# Reading a nanobody's interface with a DUF4180 protein

The target is a DUF4180 domain-containing protein from the Bacteroidota/Chlorobiota group: MKIILIIGMNTHTIDYTNPELPKGITAEMIEQGTKATVNKLSSIGFQAELFLIDAGTVAPGNLEQLVRRVNYDGIVVGNGIRGVASNFILFEQIINIIHENAPKSKIIFNTLPNNTDEAVKRWL

The starting nanobody is: EVQLVESGGGVVQPGGSLRLSCAASGFTFSKEYMYWYRQAAGIERELIASILSSGSTDYVDSVKGRFTISRDNSENTMYLQMNSLRAEDTGLYYCAANVFTPISPYLIRFKLYWGQGTLVTVSS

A model of the two together, with the target as the first chain:
Amino acid sequence: MKIILIIGMNTHTIDYTNPELPKGITAEMIEQGTKATVNKLSSIGFQAELFLIDAGTVAPGNLEQLVRRVNYDGIVVGNGIRGVASNFILFEQIINIIHENAPKSKIIFNTLPNNTDEAVKRWL
Amino acid sequence: EVQLVESGGGVVQPGGSLRLSCAASGFTFSKEYMYWYRQAAGIERELIASILSSGSTDYVDSVKGRFTISRDNSENTMYLQMNSLRAEDTGLYYCAANVFTPISPYLIRFKLYWGQGTLVTVSS
Repeated sequence: MKIILIIGMNTHTIDYTNPELPKGITAEMIEQGTKATVNKLSSIGFQAELFLIDAGTVAPGNLEQLVRRVNYDGIVVGNGIRGVASNFILFEQIINIIHENAPKSKIIFNTLPNNTDEAVKRWL
Repeated sequence: EVQLVESGGGVVQPGGSLRLSCAASGFTFSKEYMYWYRQAAGIERELIASILSSGSTDYVDSVKGRFTISRDNSENTMYLQMNSLRAEDTGLYYCAANVFTPISPYLIRFKLYWGQGTLVTVSS
């Protein structure tokens, strides 16, 4: 059974007044999207784990320790990281952590909120 | 341990009604998203209805207006009210829960749990 790591922001630490976020976005909407994604992945034979990054994190060392220890088949970097300009340095750190510590894992980006299963199937 | 037990299936004539129940234990029911799936003979399981922890619901087009998903958090029970039943609604009906398990403060495992199914037969 293949295992996917989904990297996203901890929804309880996000400043929802940040103008870089989509207007009207809530923690529940993000959590709903994540659960829908996990449901679709489960239906096509993938197990998922969610790695949560607290807002304000610049260098997530606990991610480094995790991907050294666990061999994920794919790593999805959520749009709350790669699509929010203030998270650019965090995104760069995440990519380099994966590059250095999990070179056999496929780095995967969904292009829409609802197509992560298609993105995973492109590589796995 | 997570357990999901469906009940309320049976034989009914076209145009009839049934109410399915799903008794849940082994997790915090009120925090989890719950689902109904069905499986007709020779077809893969299909998601037909979902209900979020907030109470928000969603349905596939084939059941909209005929089926109503609901939950009672005080009884740890989800329901599916099925009205205007058709022959194509015949199948095994499964409840499912996408249970998150915190592994650490920053890592959550998601696993989709299933009941054993309850048979609904729509025939004259």

The site combines a helix, including target Q32, K35, V38 and N39, with a neighbouring strand running from target Q47 to I53. The nanobody's CDR3 loop pairs with that strand through backbone hydrogen bonds, while all three CDRs and the framework meet the helix. Numbering is sequential along each chain and follows no antibody scheme.

Nothing here is measured in a lab: both the structures and the effects come from a model's predictions. Each step is compared with the baseline, the best design so far.

## The helix and its surroundings

Q: What does L52→Y + N98→L do to the nanobody?

A: Predicted binding is stronger, and both changes enter the baseline. In CDR3, N98 hydrogen-bonds to the backbone of target K35, whereas leucine rests against target K35, V38 and N39. In CDR2, tyrosine only grazes target Q32, which the old leucine lies against, and framework Y37 gains contact with target S43. Better packing at 98 is a plausible cause, though neither change is tested alone.

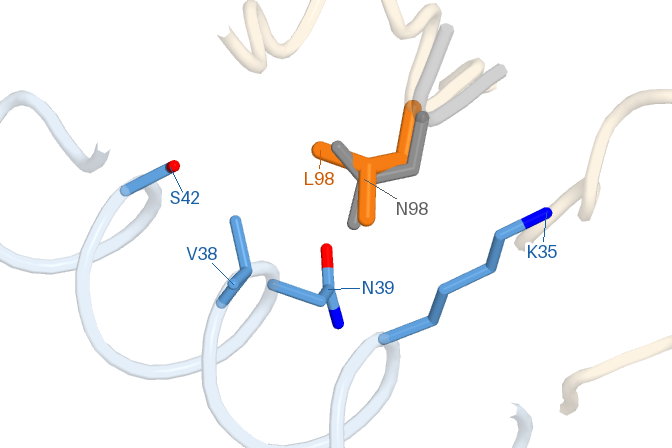
N98→L beside target K35, V38, N39 and S42, with the old side chain gray, the new one orange and target residues blue. Dashes in these pictures mark polar contacts in a single prediction; the text goes by what most predictions agree on, which may be fewer bonds.

Q: What happens with L98→H?

A: The design ranks far lower, so leucine stays. The model can no longer place the nanobody with confidence. A rigid, polar ring probably suits target V38 and the hydrocarbon stem of target K35 less well than leucine does.

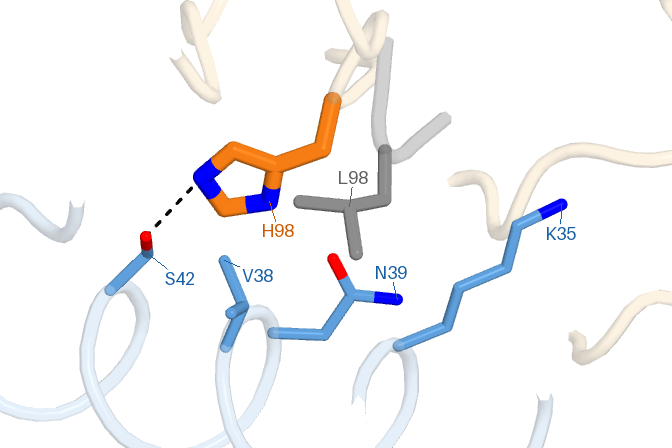
L98→H with target K35, V38, N39 and S42.

Q: How does L112→Q fare, late in CDR3?

A: Predicted affinity is about the same, and the baseline stands. Leucine touches target S42 and S43; glutamine keeps the former and hydrogen-bonds to target N39. This polar patch seems to accept either chemistry.

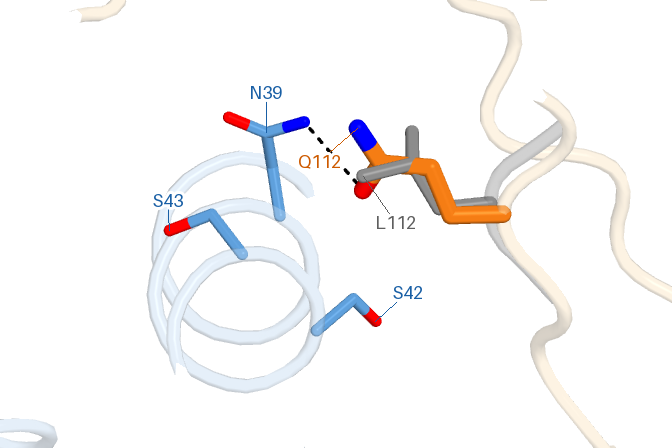
L112→Q near target N39, S42 and S43.

## The strand edge and the flanking loops

Q: What about I108→K, in CDR3?

A: Predicted binding is much weaker, so the change is dropped. Isoleucine pairs its backbone with target L50 and packs against it, while the lysine variant has no reliable placement. Putting a charge against that nonpolar surface is the likely cost.

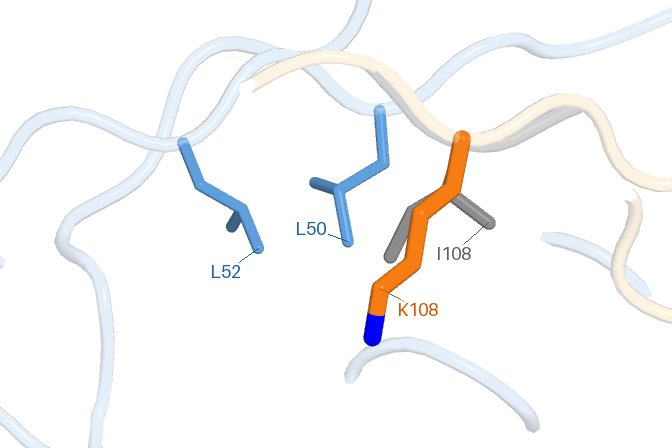
I108→K beside target L50 and L52.

Q: Does Y33→Q, in CDR1, make a difference?

A: The ranking hardly moves, and tyrosine remains. Its ring touches target Q32 and K35, while glutamine reaches only K35, suggesting that the ring's contact with Q32 adds little.

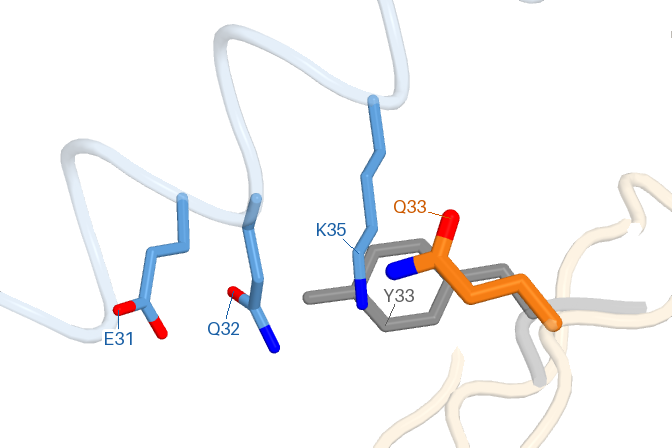
Y33→Q with target E31, Q32 and K35.

Q: And Y52→F, in CDR2?

A: It ranks about level with the baseline, which keeps tyrosine. Phenylalanine sits more fully against target Q32, and binder S54 gains a hydrogen bond to target E28, without a net benefit. The tyrosine hydroxyl appears dispensable.

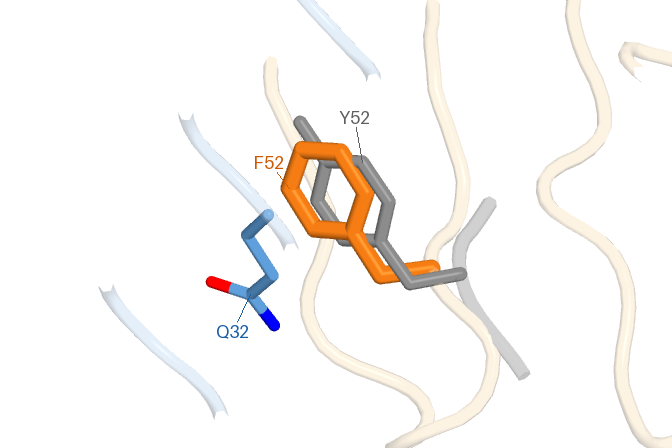
Y52→F next to target Q32.

Q: What comes of R109→K + F110→R, in CDR3?

A: The modelled interface deteriorates sharply, and neither change is kept. In the baseline, R109 forms a salt bridge with target E49, while F110 lies against target V38 and L50 and pairs with the backbone of target A48. The variant's position is uncertain. Charge in that nonpolar spot between helix and strand is a reasonable suspect, but this step cannot separate the changes.

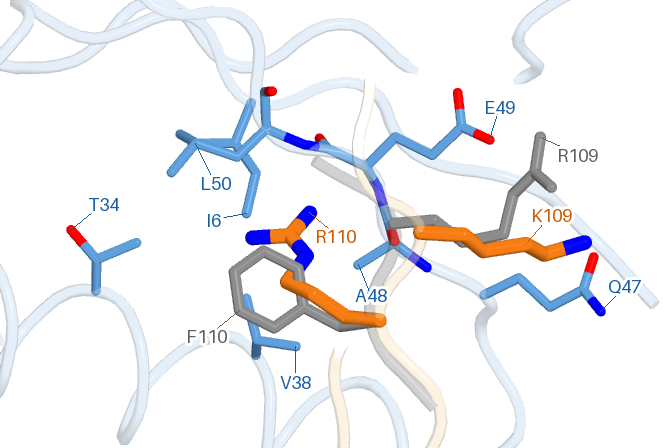
R109→K + F110→R, overlaid on the baseline's pose, with target residues including V38, A48, E49 and L50.

Q: How does the neighbouring L107→M turn out?

A: It is expected to hurt badly, so leucine is retained. Leucine nestles against target F51 and L66; with methionine, the model finds no convincing arrangement. Both side chains are hydrophobic, and the contacts do not explain so large a drop.

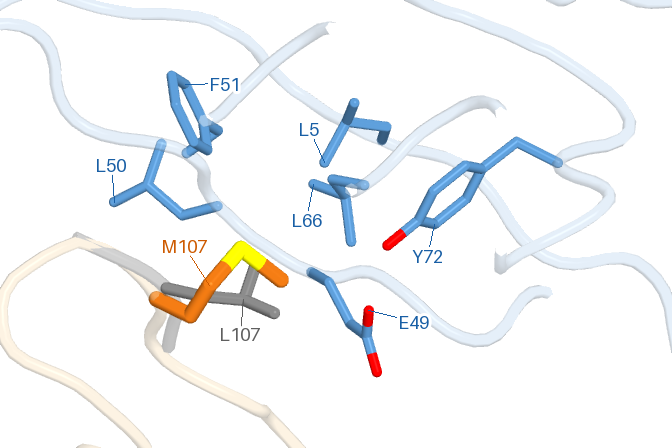
L107→M among target L5, F51, L66 and Y72.

Q: What is the effect of K111→N, also in CDR3?

A: The design ranks higher and becomes the baseline. Lysine has no consistent target partner, whereas asparagine hydrogen-bonds to target Q47 at the start of the strand. The short amide may suit that polar neighbour better. Meanwhile, binder Y33 loses contact with target Q32.

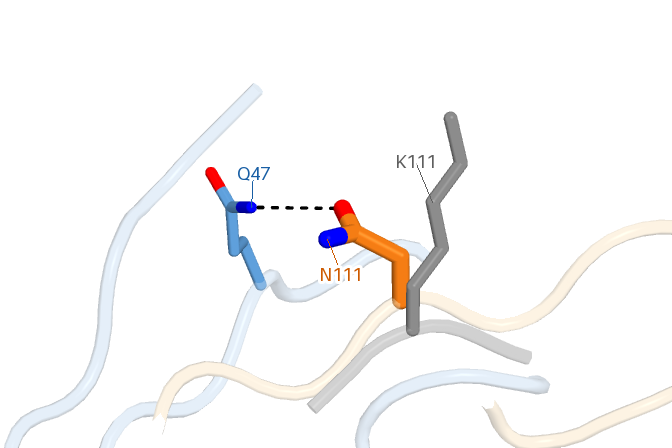
K111→N beside target Q47.

Q: Back in CDR1, what does Y33→S do?

A: The modelled interface improves, and serine is carried forward. Tyrosine leans on target K35, which serine merely brushes. Binder F100 also loses contact with that lysine, while binder S54 gains a hydrogen bond to target Q32. Since glutamine here is neutral in effect, a distinctly small residue may be what lets CDR2 settle against the helix.

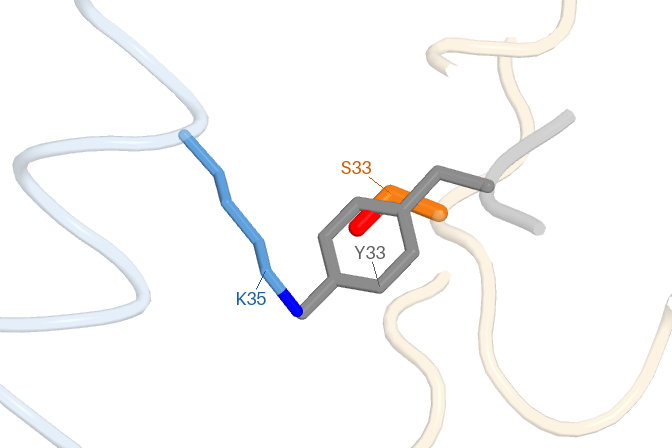
Y33→S near target K35.

## CDR3 along the strand

Q: Where does R109→K + N111→H rank?

A: About level, leaving the baseline as it is. Lysine still touches target E49 but loses arginine's salt bridge and its contact with target Q47. Asparagine by now only skims Q47, and histidine finds no steady partner. Binder L107 also loses target F51, and binder F110 its hydrogen bond to Q47. Tolerance of lysine here points to F110→R as the likelier cause of the earlier drop.

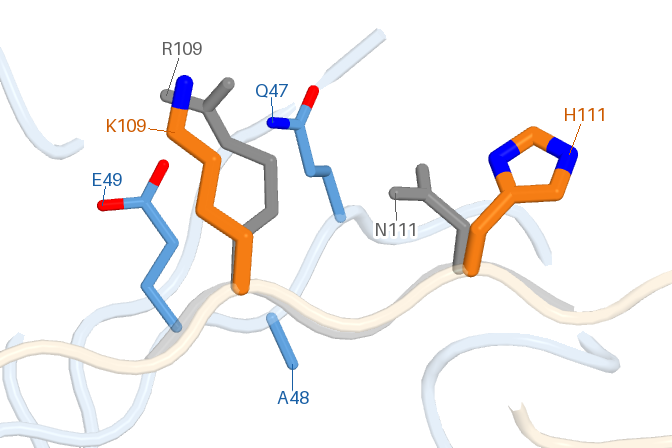
R109→K + N111→H along target Q47, A48 and E49.

Q: What follows from F100→S + Y106→R?

A: Predicted affinity is much higher, and the pair joins the baseline. Neither residue at 100 makes steady contact with the target. At 106, arginine keeps tyrosine's packing against target F51 and backbone pairing with target L52, and trades contact with target N62 for a salt bridge to target D54. Binder L107 and F110 gain contacts with target E49 and K35, respectively. The charge pair is an attractive explanation, but serine could contribute through loop shape.

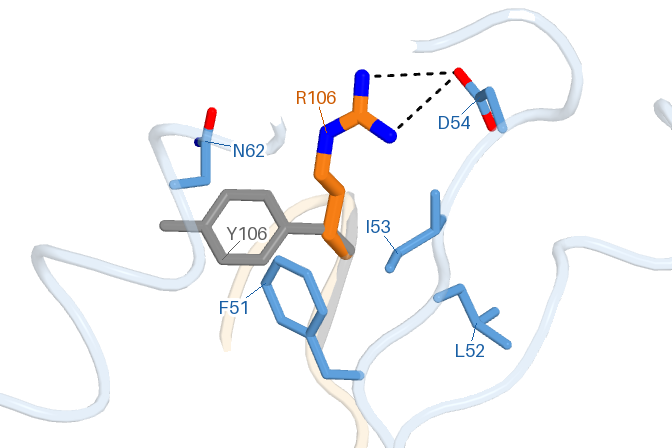
Y106→R with target F51, L52, D54 and N62.

Q: How does the design respond to L107→A?

A: Predicted binding is essentially unchanged, and leucine stays. Leucine contacts target E49, F51 and L66, while alanine only just reaches target L50, F51 and L66. Binder I103 picks up contact with E49, perhaps compensating. A large side chain seems unnecessary at 107, at least in this baseline.

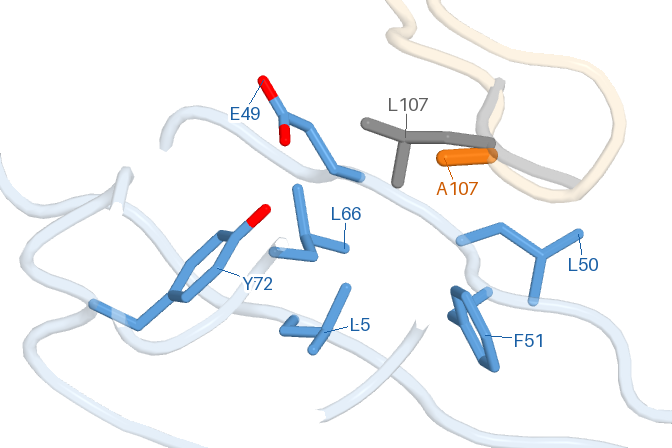
L107→A near target E49, L50, F51 and L66.

## Across the helix and back to the strand

Q: What does E32→R + Y35→W do in CDR1?

A: It ranks far lower and is set aside. Glutamate lightly touches target K35, while arginine has no lasting contact; both rings at binder position 35 meet target N39. Binder Y52 gains target A36, but binder L98 loses target N39 and binder F110 loses target K35. Repulsion from that lysine or crowding by tryptophan could be responsible.

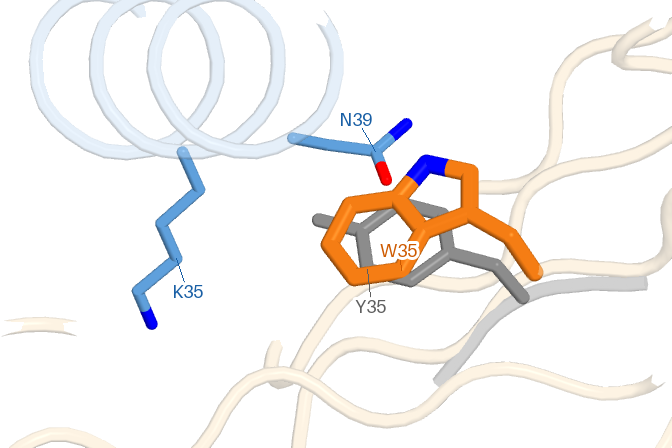
Binder Y35→W beside target K35 and N39.

Q: What about Y52→V + F110→W, in CDR2 and CDR3?

A: Predicted affinity is much lower, so the baseline holds. Valine keeps tyrosine's contact with target Q32 but not K35, and binder S54 and S56 lose their hydrogen bonds to Q32. Tryptophan preserves the backbone bonds and the packing against target V38 and L50, yet also loses K35. The fit along the helix appears to loosen, through either change or both.

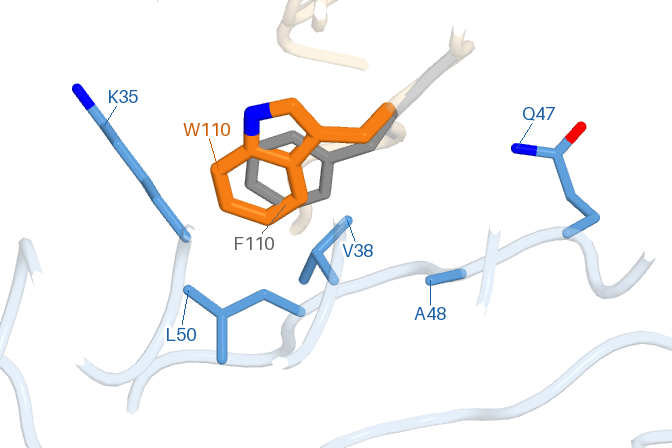
F110→W among target K35, V38, Q47, A48 and L50.

Q: How does R106→N compare, in CDR3?

A: The modelled interface is about as good, and arginine is kept. Asparagine gives up the salt bridge to target D54 but retains contact with target F51 and pairing with target L52. It adds hydrogen bonds to target N62 and the L52 backbone, which may make up for the lost charge pair.

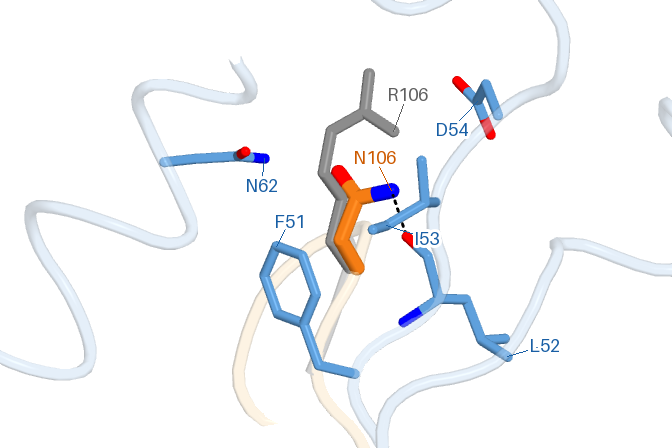
R106→N with target F51, L52, D54 and N62.

## The whole interface

The best design carries Y33→S + L52→Y + N98→L + F100→S + Y106→R + K111→N. It ranks far higher than the start, and its interface is predicted with confidence.

Its sequence is: EVQLVESGGGVVQPGGSLRLSCAASGFTFSKESMYWYRQAAGIERELIASIYSSGSTDYVDSVKGRFTISRDNSENTMYLQMNSLRAEDTGLYYCAALVSTPISPRLIRFNLYWGQGTLVTVSS

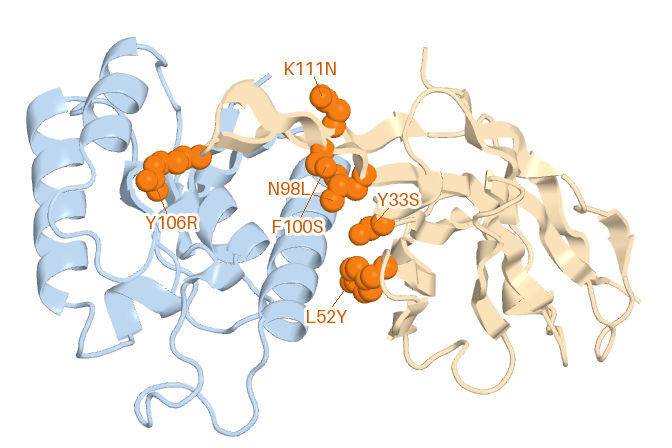
The final complex, with the target pale blue, the nanobody pale orange and side chains that differ from the start as orange spheres.

Against this target, the predictions favor a CDR3 that pairs with the exposed strand through the backbones of binder positions 106, 108 and 110. They favor nonpolar side chains at its core: leucine at 98 against the helix, isoleucine at 108, and phenylalanine at 110 between helix and strand. Position 106 suits arginine or asparagine, each able to reach a polar target neighbour.

Around that core, the preferred binder has a small residue at 33, tyrosine or phenylalanine at 52, and asparagine over lysine at 111, with S54 and S56 hydrogen-bonding to target E28 and Q32. Binder positions 109 and 112 appear more forgiving.

The changes expected to hurt are histidine at 98, lysine at 108, methionine at 107 (although alanine is tolerated in a later baseline) and probably arginine at 110. The predictions also disfavor E32→R + Y35→W and Y52→V + F110→W, each judged only as a pair.